Student: What surface does this antibody Fv cover on its target, a DUF2384 domain-containing protein from Gammaproteobacteria? Here are the sequences, numbered sequentially along each chain rather than by an antibody scheme.

Target: MNIGTVYKPKAPVRMSVSLLATLSLPTQPVDAHMRILAGFSSDIVARLSSEIKIDEMTICQWVGISRATYHRKIKDDKKVFSVEHSGKFYMFVKVLDTAIQLFNGDVSAVIQWLQSPARALGGERPLQMLSTPTGVEAVIDLIGQIEHGVIS

Starting design: VH: EVQLVESGGGLVQPGGSLRLSCAASGFILSYRAMNWVRQAPGKGLEWVGEIRSKGVGGTTHYAESVKGRFTISRDDSKNSLYLQMNSLKTEDTAVYYCARFEFGYRSGIPKPIGFDPWGQGTTVTVSS VL: DIVMTQTPLSLSVTPGQPASISCKSSQSLLHSEGITLLNWVLQKPGQSPQRLIYEVSNRDSGVPDRFSGSGSGTDFTLKISRVEAEDVGVYYCMQTLLGFTFGQGTKLEIK

Co-folded model of the target and the binder:
């Protein structure tokens, strides 16, 4: 076993409904665009943390929200995350939601997969690919290829 | 508890149309890649087409033998899959199954493990 | 399309004796992730098809251990160590590497 940075979920989590729906986030691109422009409420990270049983600071690290920024936002219930952070958060949740469908609702398996090197991604971990919009598209494409029975 | 039930089969003349239904229970159909497979009398299994999960765009793909004549769709509110068959030919006579594409998750890597479950099938007969 | 060729197409076996079914693919079924995408499907008389073996050698839940799968690349084998009356049916190999293709089927009968 590598002594690496691979995060292991603390408890098994299974989801029978859409993660986007559970977080009251839109699925349609135009609606998502408008919600991102408005900014997500400061409690959105805590709500995701509760659903997937991953601590809030780990989620922030994954979507690129600094500890200082996060603490500043959660102290004031009228503050929202920036357009940039809201966009990254939405794309992360969208990838999670799509992958959860592939894994038949097994959130723990999805988290493990996101942190595992994939040959189809040139040896990159899917989680690392999420730092750019083109990386997000590559991960969504990979999920679709696996679904079709073509893993390239 | 996971089940697929096909319906809508019957007798139709060449050139006719027919719509098959597949009702799913025990899972959310739109989250899964779904397939139609047919079996002509006394013959083997033949893949007909697929519809991918909603999360990756819900795209459809078809075998060459049915492309342009058959359309796969689904209705999320009824948790149901459909196969619209147009311009039917005698060689389309078969039992039609719907089937869910399934994955295994060992070692955190999704591995395609084939179709499970399969429905019970519905018979389509195209004859003068 | 990947062509799947089964031999024999029909097999008649005395109860308690072994059976062997060959499946050859027109190209390697080894995926770049290191998995081989070959399945076996059984259709018992009057029933829907059911998954028997996946990824060459993994038995599906409830499949007796007298069933075993082996092979690599383009050549695969399904063996039944002791055929029983309940094993009657048509056995299909199936690839899932590029779309989905079935072999012609092998009908297993009891003498």
């Amino acid at each position: 076993m590598n002594i690496g940075t691979v995060y292991k979920p603390k408890a098994p989590v299974r989801m029978s409904v859409s993660l986007l729906a559970t977080l009251s986030l839109p699925t349609q691109p135009v609606d998502a665009h408008m919600r991102i422009l408005a900014g997500f409420s400061s409690d959105i990270v805590a709500r995701l943390s509760s659903e997937i049983k991953i601590d809030e600071m780990t989620i922030c690290q994954w979507v690129g929200i600094s500890r200082a920024t996060y603490h500043r936002k959660i102290k004031d219930d009228k503050k929202v995350f920036s357009v940039e952070h809201s966009g990254k958060f939405y794309m992360f949740v969208k990838v999670l939601d799509t992958a959860i469908q592939l894994f038949n609702g097994d959130v723990s398996a999805v988290i493990q997969w996101l942190q595992s090197p994939a040959r189809a991604l040139g040896g990159e971990r899917p989680l690392q690919m999420l730092s750019t919009p083109t990386g997000v598209e590559a991960v969504i494409d990979l999920i679709g290829q696996i679904e079709h029975g073509v893993i390239s | 508890e996971v089940q697929l039930v096909e319906s809508g089969g019957g007798l139709v003349q060449p050139g006719g149309s027919l719509r098959l239904s597949c009702a799913a229970s025990g899972f959310i159909l739109s989250y899964r890649a779904m397939n139609w497979v047919r079996q002509a009398p006394g013959k083997g299994l033949e893949w007909v087409g697929e519809i991918r999960s909603k999360g990756v765009g819900g795209t459809t793909h078809y075998a060459e033998s049915v492309k342009g004549r058959f359309t796969i769709s689904r209705d999320d509110s009824k948790n149901s899959l459909y196969l619209q068959m147009n311009s039917l030919k005698t060689e389309d006579t078969a039992v039609y199954y719907c089937a869910r594409f399934e994955f295994g998750y060992r070692s955190g890597i999704p591995k395609p493990i084939g179709f499970d479950p399969w429905g019970q099938g519905t018979t389509v007969t195209v004859s003068s | 399309d990947i062509v799947m060729t089964q031999t024999p197409l029909s097999l008649s076996v005395t109860p308690g004796q072994p059976a062997s079914i060959s499946c050859k693919s027109s190209q390697s079924l080894l995926h770049s992730e290191g998995i081989t995408l070959l399945n076996w499907v059984l259709q018992k008389p009057g029933q829907s098809p059911q998954r028997l073996i996946y990824e060459v050698s993994n038995r599906d839940s409830g499949v007796p251990d007298r069933f075993s799968g082996s092979g690599s690349g383009t050549d695969f084998t399904l063996k039944i160590s002791r055929v029983e009356a309940e094993d009657v049916g048509v056995y299909y190999c199936m690839q899932t590497l590029l779309g989905f293709t079935f072999g012609q089927g092998t009908k297993l009968e009891i003498k």

Tutor: It covers the target's last helix and the tail beyond it, from I143 to V150, plus a neighbouring patch around Q101, L102 and F103. The heavy chain surrounds target E147 and H148, while the light chain reaches target R119, H148 and V150. These structures, and every verdict on whether a mutation helps, hurts or leaves binding alone, are computed rather than measured.

Student: If the binder carries heavy-chain V56→L, does its binding get stronger?

Tutor: No, it is predicted to weaken. In CDR-H2, the valine rests against target I143 and G144. The leucine variant yields no reliable pose, so its contacts are unknown. A glycine lets neighbours come close to the helix backbone, and a longer side chain may not fit there. The starting design remains the running best.

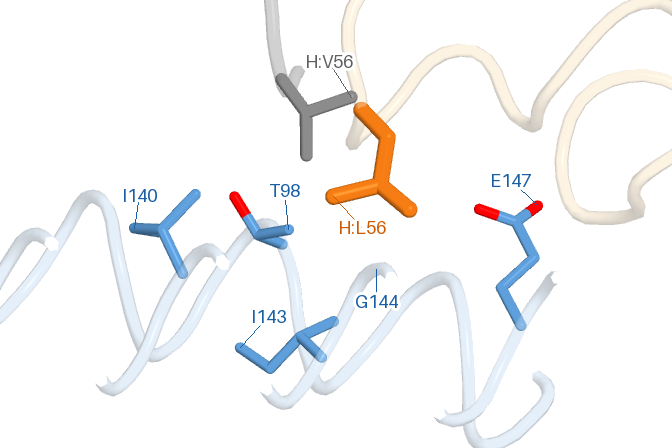
Heavy-chain V56→L, with the old side chain gray, the new one orange, and target T98, I140, I143, G144 and E147 blue. The close-ups each come from a single predicted structure, whose polar contacts are dashed; some don't hold up in repeat predictions, and the text doesn't count them.

Student: How does light-chain L37→H compare with the running best?

Tutor: It probably matches it in predicted binding. Neither side chain at this CDR-L1 position keeps a lasting contact with the target, which may explain the tolerance. Elsewhere, heavy-chain P110 loses touch with target L102 at no evident cost. The leucine stays.

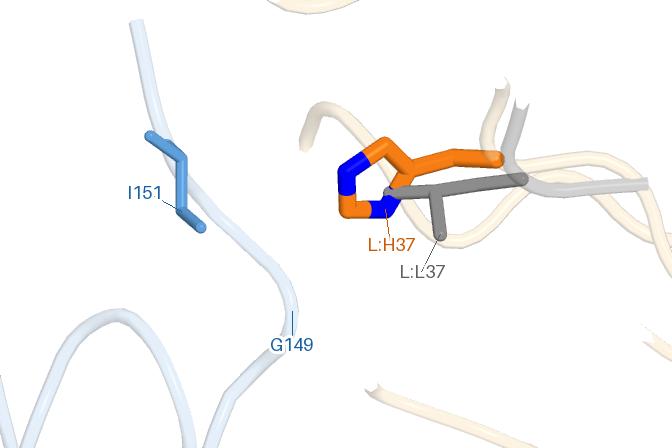
Light-chain L37→H, shown with target G149 and I151.

Student: Consider heavy-chain R52→L. Does it raise, lower or preserve binding?

Tutor: It raises predicted binding. The CDR-H2 arginine lies against target H148 alone, whereas leucine covers target G144, E147 and H148. Light-chain F100 also picks up target G149. A nearby glutamate might seem to call for arginine, but the model shows no salt bridge between them. This helix face seems better served by a compact nonpolar group. The variant becomes the running best.

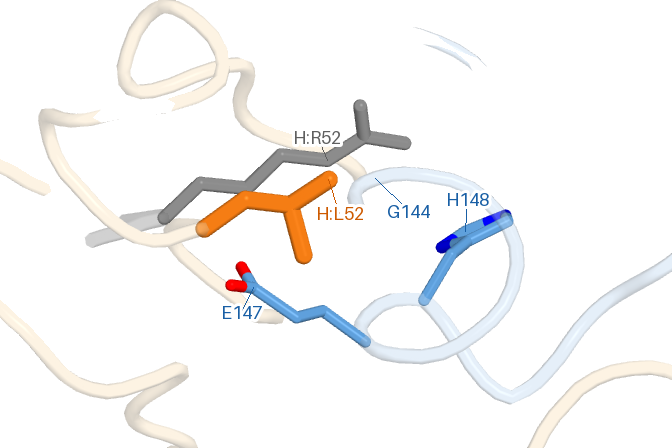
Heavy-chain R52→L, shown with target G144, E147 and H148.

Student: What is the net effect of adding heavy-chain K111→V?

Tutor: A net gain in computed binding. The lysine in CDR-H3 has no steady partner, while valine meets target V6, near the N-terminus. Heavy-chain Y105 gains a backbone-to-backbone hydrogen bond with target Y7, and heavy-chain I113 and light-chain Y54 both reach target K8. In exchange, heavy-chain F101 and light-chain F100 let go of target G149. Replacing a flexible, charged side chain with a small hydrophobic one plausibly helps the target's N-terminal stretch settle against the binder. This mutation is carried forward too.

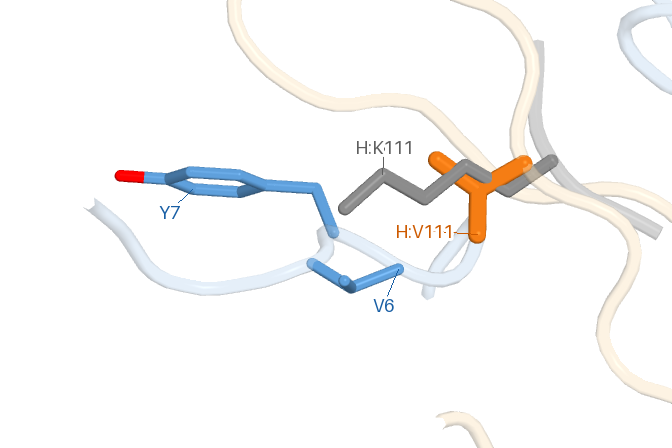
Heavy-chain K111→V, shown with target V6 and Y7.

Student: Would light-chain H31→Y make binding stronger?

Tutor: No, it is expected to stay about the same. The CDR-L1 histidine leans on target I151, while tyrosine only grazes target V150. Light-chain E33 also loses its packing against target R119 and its hydrogen bond to that backbone. The contacts don't explain why these losses cost so little. The histidine is retained.

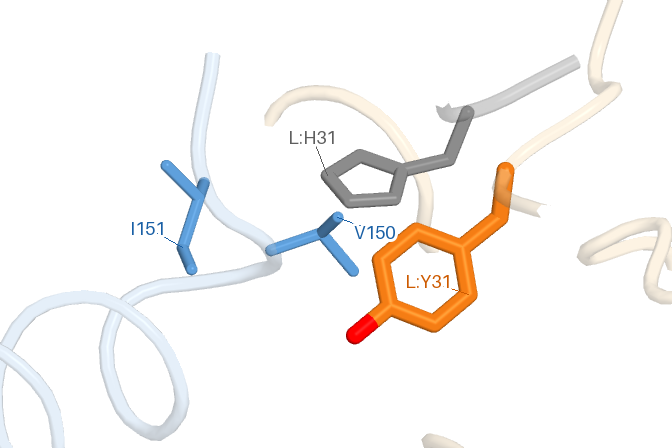
Light-chain H31→Y, shown with target V150 and I151.

Student: How does heavy-chain Y31→E fare against the running best?

Tutor: It probably underperforms, by the prediction. This CDR-H1 tyrosine hydrogen-bonds to the backbone of target S18 and sits against target S18 and Q101. Glutamate keeps only the Q101 contact, presumably lacking the reach and broad ring to span both. The mutation is dropped.

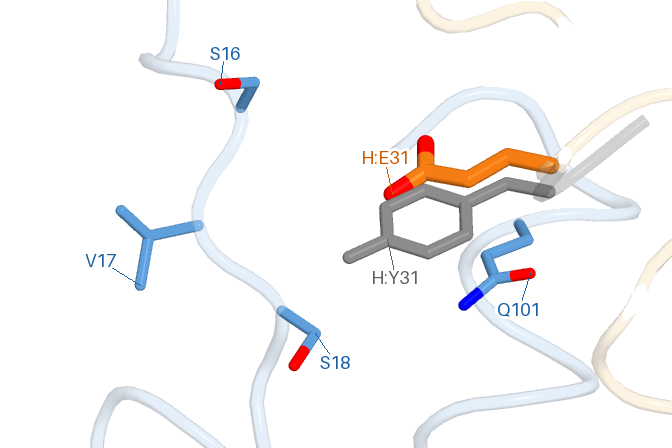
Heavy-chain Y31→E, shown with target S16, V17, S18 and Q101.

Student: Take heavy-chain Y31→H instead. Does binding rise, fall or hold?

Tutor: It falls in the model. Histidine likewise keeps target Q101 and loses target S18. Elsewhere, contacts form with target I151 and S152, while heavy-chain V56 leaves target E147 and light-chain G99 loses its backbone bond to target G149. The loss shared with glutamate suggests that reaching target S18 matters in this design, and that a smaller ring falls short. Tyrosine stays.

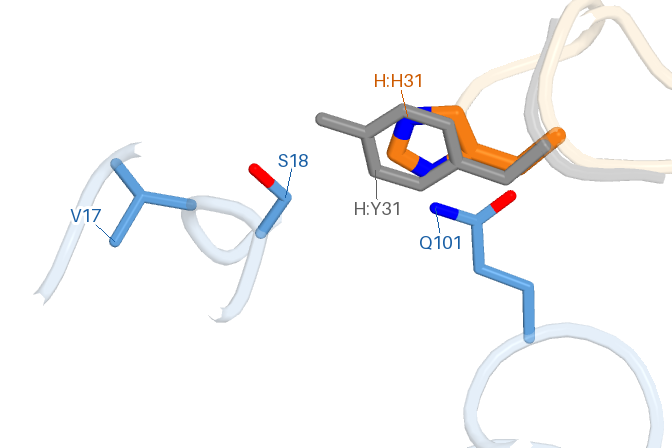
Heavy-chain Y31→H, shown with target V17, S18 and Q101.

Student: What does heavy-chain I113→G do to binding overall?

Tutor: No net effect is predicted. The CDR-H3 isoleucine touches target K8, and glycine has no stable contact. The loop's other contacts shift: heavy-chain F101 gains target I146, heavy-chain E102 bonds to target N104, and heavy-chain F103 trades target I146 and E147 for the target's own F103. Heavy-chain Y105 loses a hydrogen bond to target D106. Gains and losses may cancel, and the running best is unchanged.

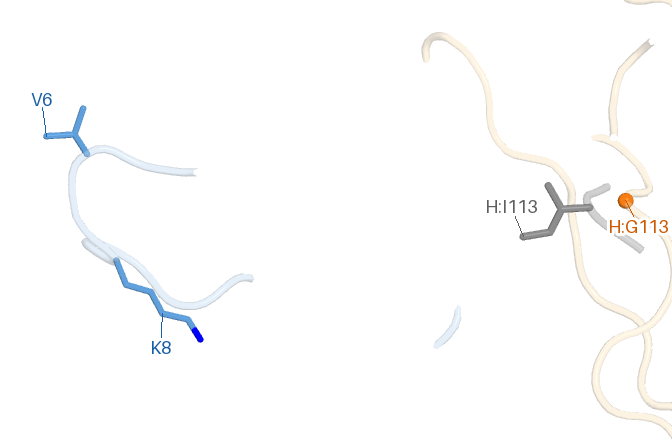
Heavy-chain I113→G, shown with target V6 and K8.

Student: If the binder carries light-chain Y54→I, does it bind more tightly?

Tutor: No, modelled binding stays about level. This framework tyrosine lies against target V6 and K8, while isoleucine just brushes V6. Elsewhere, contacts with target G149 and I151 appear, while hydrogen bonds to the backbones of target R119 and G149 disappear. The ring's contacts look dispensable, but with nothing gained overall, tyrosine is kept.

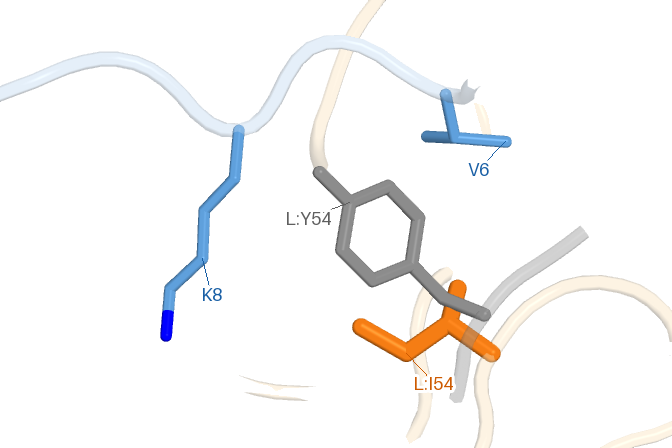
Light-chain Y54→I, shown with target V6 and K8.

Student: How does light-chain L98→K measure up to the running best?

Tutor: The prediction makes it a likely match. Leucine in CDR-L3 makes a nonpolar contact with target V150. With lysine, that gives way to a backbone-to-backbone hydrogen bond with target G149. Such a bond needs no particular side chain, which may be why the swap is tolerated. It is not adopted.

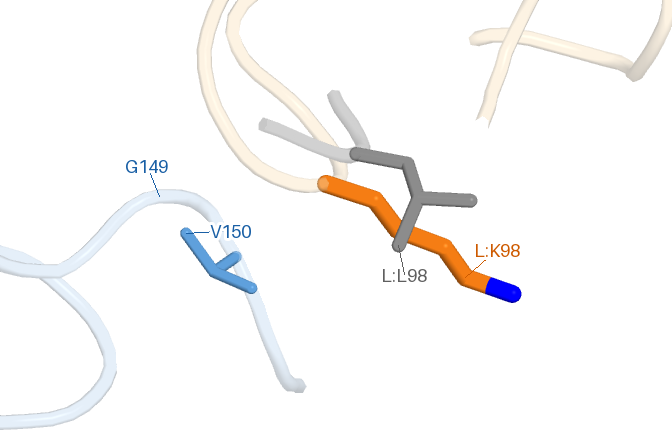
Light-chain L98→K, shown with target G149 and V150.

Student: Consider heavy-chain L52→S. Is binding raised, lowered or preserved?

Tutor: Lowered, according to the prediction. Leucine spans target G144, E147 and H148, but serine scarcely reaches E147. Heavy-chain V56 also loses target E147, and light-chain G99 its backbone bond to target G149. A small polar side chain probably leaves this helix face poorly covered, so leucine remains.

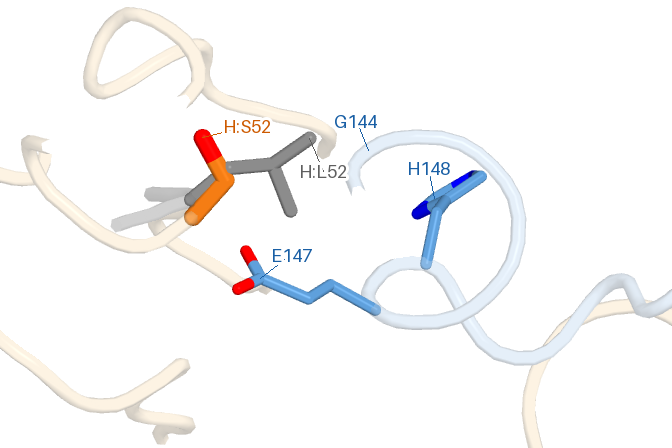
Heavy-chain L52→S, shown with target G144, E147 and H148.

Student: What is the net effect when the running best takes heavy-chain F101→L?

Tutor: A predicted gain in binding. Both side chains at this CDR-H3 position rest on target E147, so the local contact doesn't explain it. Farther off, light-chain E33 forms a salt bridge with target R119, and light-chain S32 bonds to the backbone of target S152. Heavy-chain R32 swaps a hydrogen bond to target N104 for contact with target Q101, while heavy-chain V111 and I113 release target V6 and K8. Perhaps the smaller leucine lets the Fv seat differently. This variant is the new running best.

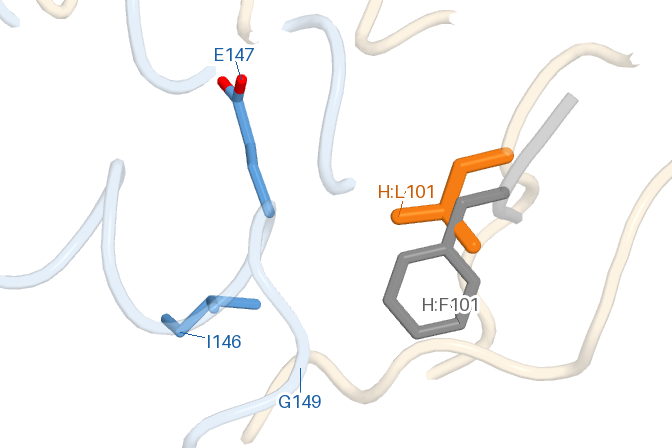
Heavy-chain F101→L, shown with target I146, E147 and G149.

Student: On this background, would heavy-chain Y31→E strengthen binding?

Tutor: No, computed binding stays about the same. The tyrosine now only rests against target S18, without its earlier hydrogen bond or its contact with target Q101, and glutamate merely skims Q101. There may simply be less to lose, which would explain why the same mutation hurts on one background and not on another. The running best keeps tyrosine.

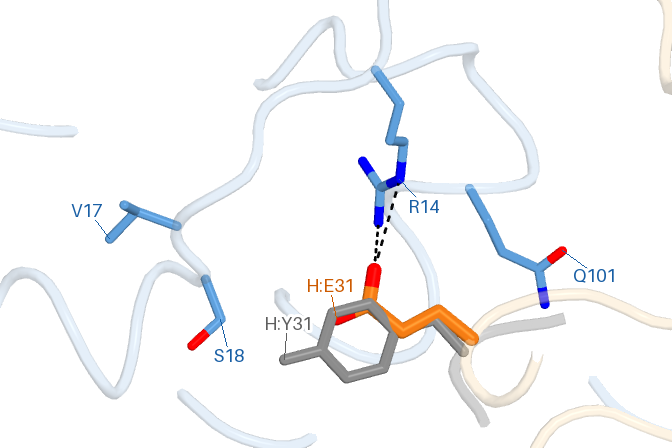
Heavy-chain Y31→E, shown with target R14, V17, S18 and Q101.

Student: How does heavy-chain L52→Y compare with the running best?

Tutor: It probably underperforms, and by a large predicted margin. Tyrosine keeps leucine's contacts with target G144 and H148 but loses E147. Heavy-chain H61 also loses its hydrogen bond to target H148, light-chain H31 its packing against target I151, and light-chain S32 its bond to target S152. The rigid ring may be too bulky, prying its neighbours off the helix and tail. Leucine stays.

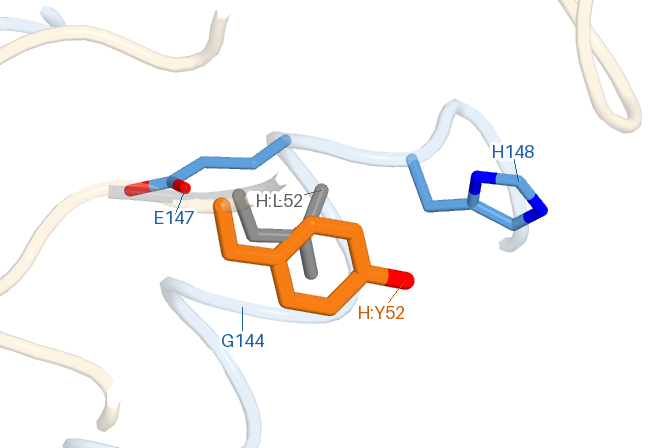
Heavy-chain L52→Y, shown with target G144, E147 and H148.

Student: Which design is best overall?

Tutor: The one with heavy-chain R52→L + F101→L + K111→V. It is predicted to bind far better than the start, and its interface is modelled with confidence.

Final design: VH: EVQLVESGGGLVQPGGSLRLSCAASGFILSYRAMNWVRQAPGKGLEWVGEILSKGVGGTTHYAESVKGRFTISRDDSKNSLYLQMNSLKTEDTAVYYCARLEFGYRSGIPVPIGFDPWGQGTTVTVSS VL: DIVMTQTPLSLSVTPGQPASISCKSSQSLLHSEGITLLNWVLQKPGQSPQRLIYEVSNRDSGVPDRFSGSGSGTDFTLKISRVEAEDVGVYYCMQTLLGFTFGQGTKLEIK

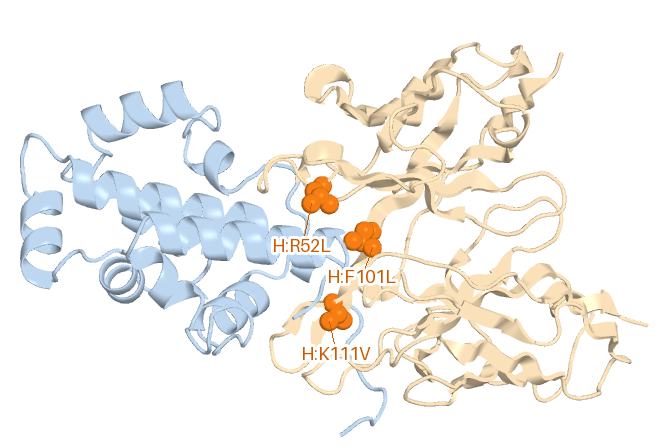
The whole final complex, with the target pale blue, the binder pale orange, and the side chains that differ from the start as orange spheres.

Student: So what does this target want from a binder?

Tutor: The predictions favor a close fit around target G144, E147 and H148. Heavy-chain L52, V56 and L101 supply modest aliphatic side chains there, while heavy-chain S53 hydrogen-bonds to target E147, and heavy-chain E50 and H61 to target H148. Beside that core, the rings of heavy-chain F103, Y105 and P110 cover the hydrophobic patch at target L102 and F103, and acidic light-chain E33 pairs with target R119, though no variant tests these polar or ring residues directly. Valine is favored over lysine at heavy-chain 111, even though its contact with target V6 does not persist.

The substitutions tried at light-chain 31, 37, 54 and 98 and heavy-chain 113 make little predicted difference. Tyrosine is the safest choice at heavy-chain 31, especially when it bonds to target S18. What the predictions disfavor is a mismatch against the last helix: leucine at heavy-chain 56, phenylalanine at heavy-chain 101, and arginine, serine or tyrosine at heavy-chain 52, where the bulky ring carries a large penalty.